The target is a pentatricopeptide repeat-containing protein from Pentapetalae.

Target sequence: MSRADSHCTPHAAAYALLVHGFCRNGFVLEALKVLRAMVGADMAPAADSRTRVYRSLLREARIGEAKELDAALRCVGDGGEGFGKVVNLLDRMIGNWVK

Starting antibody Fv, numbered sequentially along each chain: VH: EVQLQESGPSLVKPSQTLSLTCSVTGDSITRQHISWIRKFPGNKLEYMGYISESGTKYYHPSLKSRISITRDTSKNQYYLQLNSVTTEDTATYYCARGALDYWGQGTSVTVSS VL: DIVLTQSPATLSVTPGDSVSLSCRASQSVEDLFHWYQQKSHESPRLLIKYANKLMSGIPSRFSGSGSGTDFTLSINSVETEDFGMYFCQQISGNTLTFGGGTKLEIK

Folding the sequences together gives this model.
Amino acid sequence: MSRADSHCTPHAAAYALLVHGFCRNGFVLEALKVLRAMVGADMAPAADSRTRVYRSLLREARIGEAKELDAALRCVGDGGEGFGKVVNLLDRMIGNWVK
Amino acid sequence: EVQLQESGPSLVKPSQTLSLTCSVTGDSITRQHISWIRKFPGNKLEYMGYISESGTKYYHPSLKSRISITRDTSKNQYYLQLNSVTTEDTATYYCARGALDYWGQGTSVTVSS
Amino acid sequence: DIVLTQSPATLSVTPGDSVSLSCRASQSVEDLFHWYQQKSHESPRLLIKYANKLMSGIPSRFSGSGSGTDFTLSINSVETEDFGMYFCQQISGNTLTFGGGTKLEIK
């Protein structure tokens, strides 16, 4: 079974750049959408991308979301099953986001 | 026009559970970010916790063992439950939306024998 | 835990005076810091977000300054409607906490 489609490392760097840019400019919802696309393509975000999203959620006083998402993202490397759970979490967060 | 209104008993006995409702009216959005805050006698404010639009919850660590925040999205209602109350839980309880930029009127709760 | 210390506890002034209210954090909160007003028999109202961003509908006589650990709320030419309680809040770290409040009262 080939996994070539899920190992696109150059695309991971592009996603990270976008996440970092949105976080720096205070656009946490847009950063979450990029993160959702990244995880939906079976790419695990690097630690610095996770940290920036965490801080951006704290800036919005979203402590619970920051903790929940970080915990879910840390499980992604444990056999691939975590990707679906993170995608579902991000879809719920993004789809219900007011403003 | 969006309105938040707290409701519940004004008197609760020690060791019982305090249950309050926050009703949101005037808004078609039924998954709101709702926080609970209380103000003690002596004008001290305490942030209690929230339930977010997505259903994610946050509880202040000092209350984590006793607090529960839930919702019924079909009624646009949000619930605070505080177990095992003591007289130290006597306060005015508020719900607030978002980043605490819109508050309800508050409801006074006395915990007494 | 981050402790917010407001001073003074009570500030007595005459309408027309300009005043400053202080809030000090036990450790840096950057600009993750807000000011609220609560008049008698009313709910708290958000005045200023992120240390210095005045909320829509708040009179321009209110302003905020500071970052890190030392924050100031200034009211230029206090009006009679400004009397009441003022609270600072931080949203940094793992908790959300309020200061103990400053009562602004008529002299």

All structures here are models, and the binding outcomes drawn from them are predicted rather than measured.

Heavy H33R, in CDR-H1, is predicted to bind much more weakly than the starting design, which serves as the reference. The histidine hydrogen-bonds to target R62. Arginine brings a longer, positive side chain toward that positive residue, but the variant cannot be placed reliably, so the cause is uncertain.

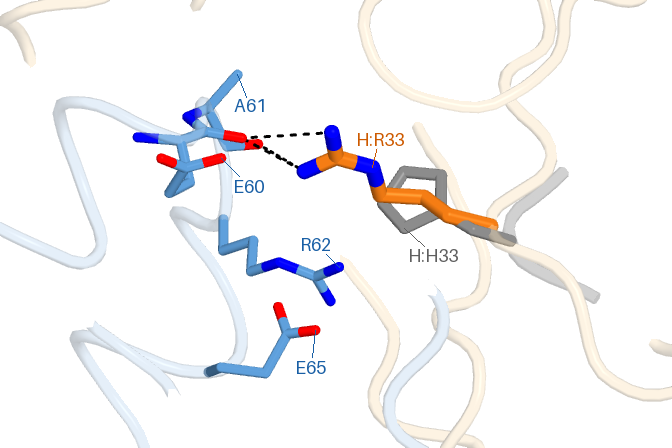
Heavy H33R beside target E60, A61, R62 and E65, with the old side chain gray, the new one orange and target residues blue. Each close-up shows one of several predicted models, with close polar atoms joined by dashes; the text follows the consensus of the predictions, so the two can differ.

With heavy Y58F, in CDR-H2, computed binding goes down. Both rings rest against target I63, and light L32 gains contact with target L58. The mutation removes only a hydroxyl, and the contacts do not reveal why that matters.

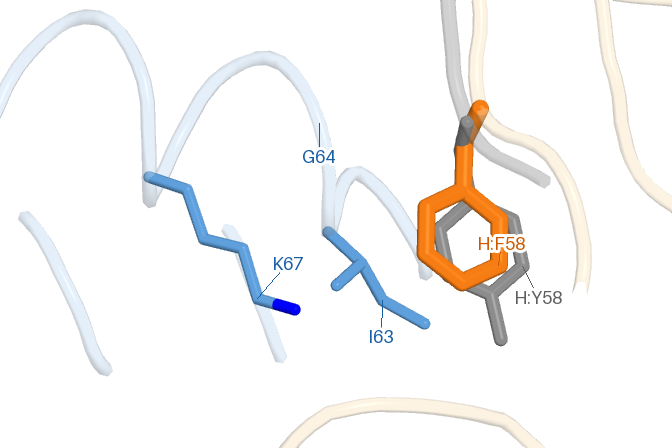
Heavy Y58F with target I63, G64 and K67.

Light D31A, in CDR-L1, is predicted to weaken binding sharply. The aspartate forms a salt bridge with target R59, which alanine cannot do. The model finds no dependable binding position for the variant, consistent with this charge pair helping to anchor the light chain.

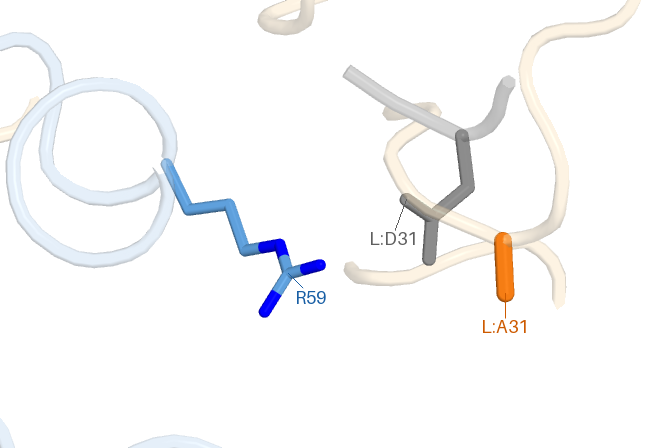
Light D31A with target R59.

For light L96I, in CDR-L3, predicted binding is stronger. Leucine and isoleucine both pack against target I63, so the contact stays hydrophobic while the side chain's branch moves closer to the backbone. A better fit is plausible, though no new contact shows it. This variant becomes the reference.

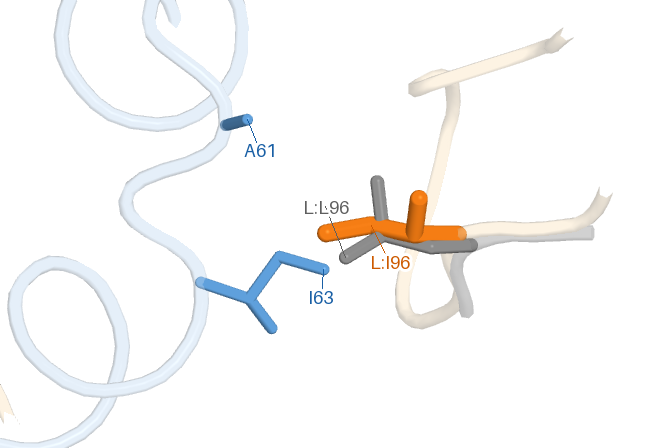
Light L96I with target A61 and I63.

Heavy T56S, in CDR-H2, makes computed binding fall steeply. Threonine lies against target G64 and E65 and hydrogen-bonds to target E68. Serine keeps the hydroxyl but lacks the methyl group, which may be needed for packing, although the modeled complex is too uncertain to show this.

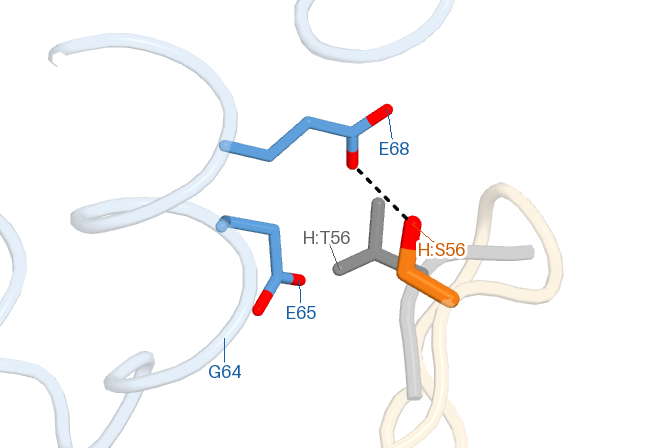
Heavy T56S with target G64, E65 and E68.

Predicted binding is reduced by heavy H33L. Histidine both packs against target R62 and hydrogen-bonds to it, whereas leucine only grazes target E60, A61 and R62. Hydrogen bonds from heavy E53 to the target V98 backbone and from heavy T56 to target E68 also disappear. A nonpolar side chain here seems to loosen the neighboring contacts.

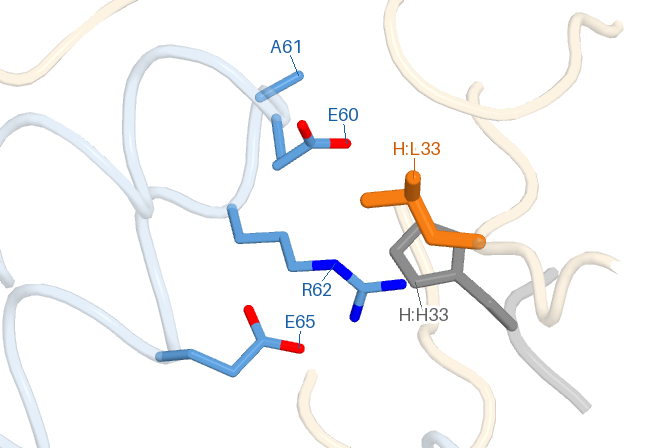
Heavy H33L with target E60, A61, R62 and E65.

The variant combining light I91T and N94E, both in CDR-L3, is predicted to bind more tightly. The smaller, polar threonine keeps isoleucine's contact with target A61. Where asparagine leans on target K67, glutamate accepts a hydrogen bond from target Y54 and packs against target L58.

Elsewhere, light E30 gains a salt bridge with target R59 and heavy T56 gains packing on target E68. Heavy H33 and Y50 stop packing on target R62, and light Y50 loses its hydrogen bond to the target R59 backbone. An acid plausibly suits this arginine- and lysine-rich surface, but neither mutation is tested alone, so the credit belongs to the pair. Both join light I96 in the reference.

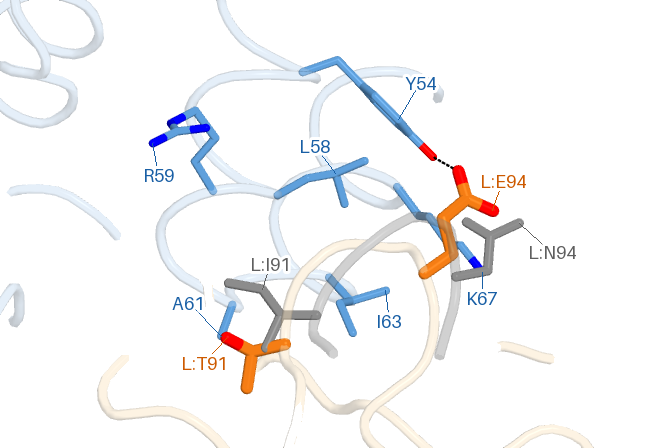
Light I91T and N94E with target Y54, L58, R59, A61, I63 and K67.

On this reference, heavy T56S is predicted to bind far more weakly. Serine retains the hydrogen bond to target E68 and the contact with target E65, but loses threonine's packing on target G64 and E68. A new hydrogen bond from heavy R31 to target N96 does not compensate. The hydroxyl alone appears insufficient without the methyl group against this helix.

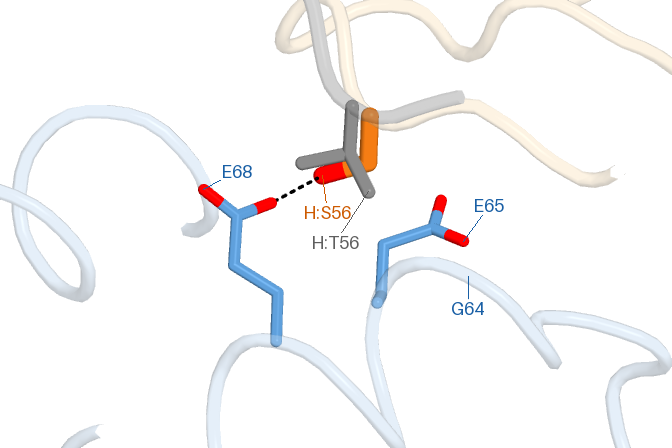
Heavy T56S with target G64, E65 and E68.

Heavy Y58F, made on the same reference, leaves predicted binding much weaker. The ring still meets target I63, and some packing is gained on target R59, R62 and V98. However, heavy S54 loses target M93, heavy T56 loses packing on target E68, and the salt bridge from light E30 to target R59 breaks. The tyrosine hydroxyl may help position CDR-H2 indirectly.

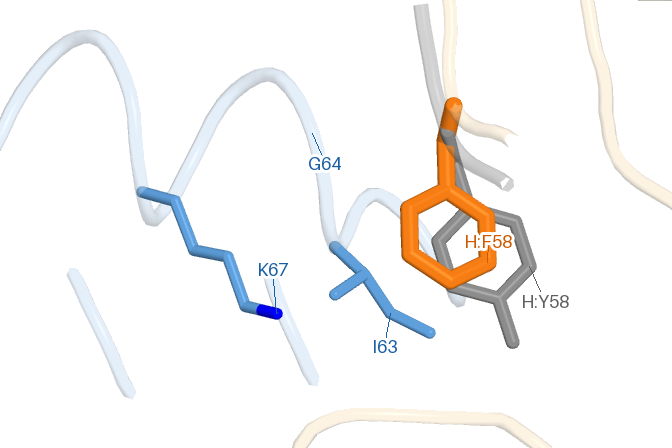
Heavy Y58F with target I63, G64 and K67.

When heavy T56S and Y58F are combined, computed binding goes down by a wide margin. Phenylalanine stays on target I63, but serine merely brushes target E65, giving up threonine's packing and its hydrogen bond to target E68. Heavy S54 also loses its backbone hydrogen bond to target R92 and its contact with target M93. Neither mutation rescues the other.

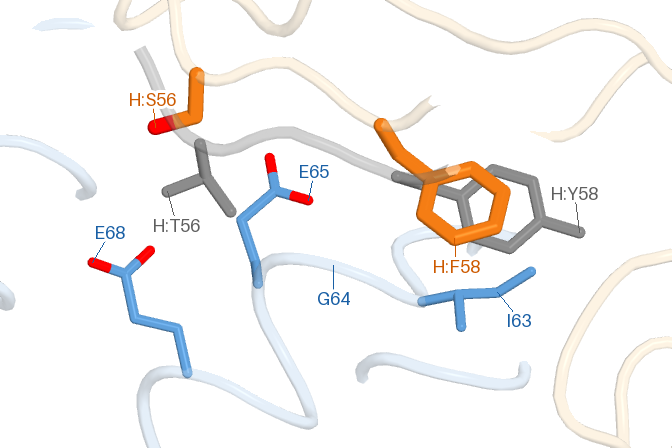
Heavy T56S and Y58F with target I63, G64, E65 and E68.

With heavy H33R added to the reference, predicted binding is improved. In place of histidine's hydrogen bond to target R62, arginine bonds to the backbone of target E60 and A61 and lies along target R62 despite their like charges. Heavy I29 and Y50 gain packing on target V98 and R62, respectively. Heavy S52 trades its hydrogen bond to target E65 for packing, while light E30 loses target R59 and light E94 loses target L58.

Backbone carbonyls are good partners for arginine and may outweigh the repulsion. The same mutation fares badly in the starting design, so its benefit apparently depends on the CDR-L3 mutations, though which of them is unknown. This variant becomes the reference.

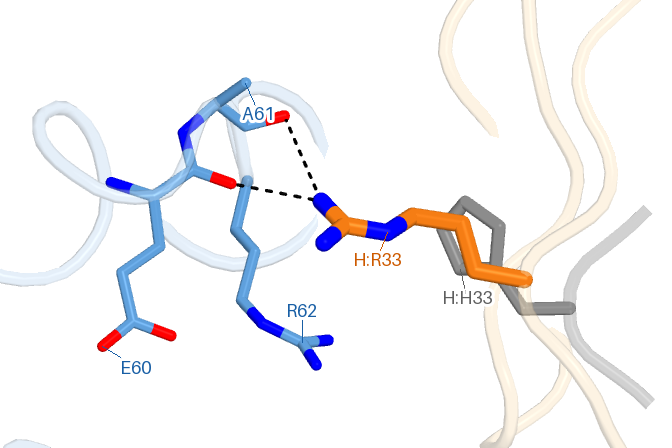
Heavy H33R with target E60, A61 and R62.

Heavy E53Q, in CDR-H2, is predicted to weaken binding greatly. Glutamine keeps the packing on target N96 and V98, adds a hydrogen bond to the latter's backbone and removes a negative charge near target E65. But it gives up the salt bridge with target R62, and heavy R33 stops packing on that residue. The charge pair probably matters more than those gains.

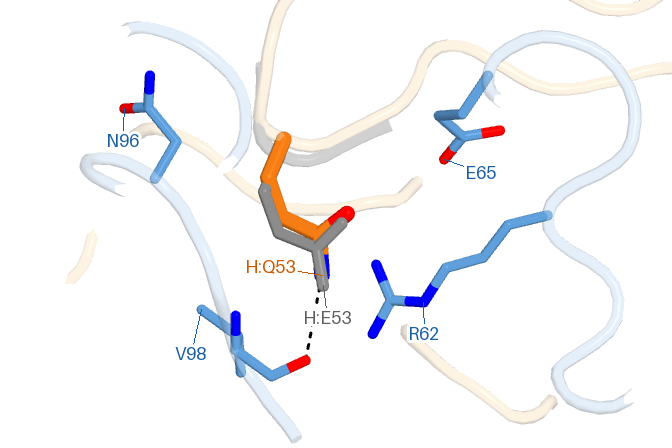
Heavy E53Q with target R62, E65, N96 and V98.

Predicted binding is essentially unchanged by heavy R31M, in CDR-H1. Arginine only skims target N96 and V98, while methionine packs on target N96. This position seems peripheral, and the reference keeps its arginine.

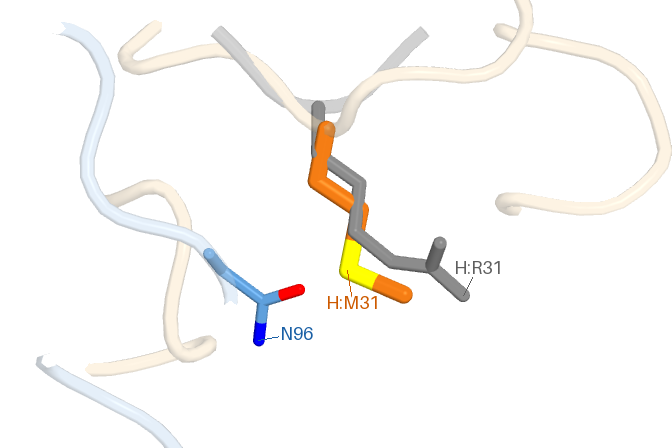
Heavy R31M with target N96.

Heavy R33I is predicted to bind much more weakly. Isoleucine packs on target A61 and R62, but its side chain cannot form arginine's hydrogen bonds to the target backbone. Heavy I29 and E53 also lose packing on target V98, and heavy S52 on target E65. As with leucine, hydrophobic contact seems a poor substitute for hydrogen bonding here.

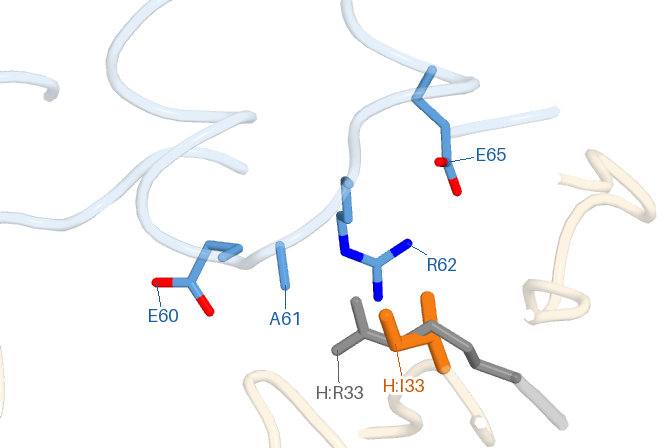
Heavy R33I with target E60, A61, R62 and E65.

Light L32I in CDR-L1, together with light Y50R in CDR-L2, leaves computed binding about the same. Leucine's packing on target R59 dwindles with isoleucine, and arginine replaces tyrosine's hydrogen bond to that residue's backbone with no lasting contact. Meanwhile light E30 regains its salt bridge with target R59 and light E94 packs on target Y54 and L58, though the heavy chain loses some packing. These changes may cancel, and neither mutation is kept.

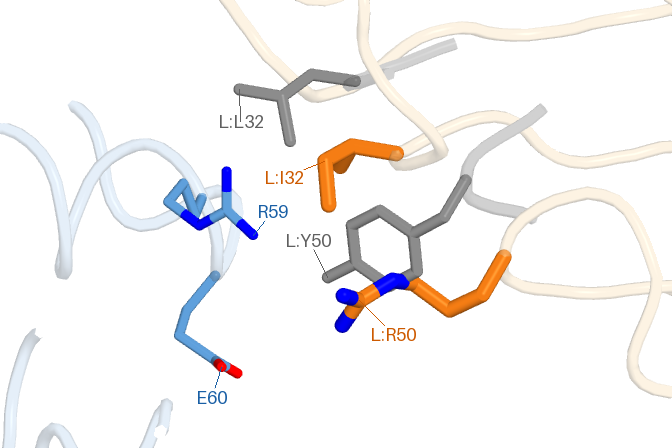
Light L32I and Y50R with target R59 and E60.

The best design carries heavy H33R and light I91T, N94E and L96I. Its modeled interface is confident, and it is predicted to bind far more tightly than the starting design.

Final sequence: VH: EVQLQESGPSLVKPSQTLSLTCSVTGDSITRQRISWIRKFPGNKLEYMGYISESGTKYYHPSLKSRISITRDTSKNQYYLQLNSVTTEDTATYYCARGALDYWGQGTSVTVSS VL: DIVLTQSPATLSVTPGDSVSLSCRASQSVEDLFHWYQQKSHESPRLLIKYANKLMSGIPSRFSGSGSGTDFTLSINSVETEDFGMYFCQQTSGETITFGGGTKLEIK

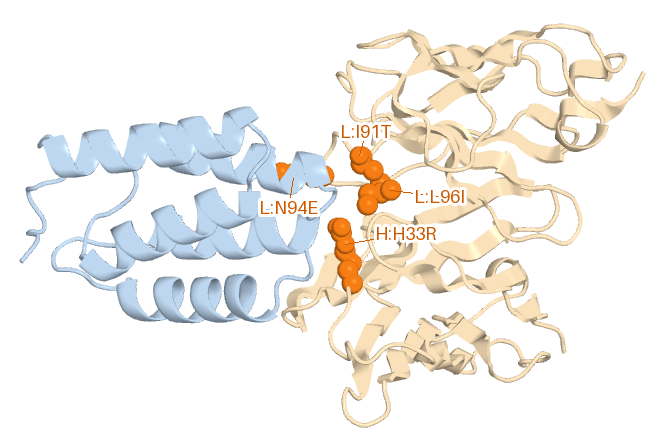
The whole final complex, with the target pale blue, the binder pale orange and side chains that differ from the start as orange spheres.

The predictions favor a binder that grips the target's A61–I63 loop and the flanking helices, with acids facing the basic residues. Light D31 pairs with target R59 and heavy E53 with target R62, and neutralizing either is costly. Light E30 pairs with target R55. Light E94, favored together with light T91, bonds to target Y54 and forms a salt bridge with target K67 in the final model.

Target I63 is best covered by light I96 and heavy Y58, with the tyrosine hydroxyl intact. The helix at target G64, E65 and E68 favors threonine at heavy 56, alongside heavy Y50, which is never varied. Heavy 33 favors a hydrogen-bond donor, with arginine preferred only once the CDR-L3 mutations are present. Heavy 31 appears tolerant, as do light 32 and 50 when changed together. The models argue against leucine or isoleucine at heavy 33, and against the seemingly conservative heavy T56S and Y58F.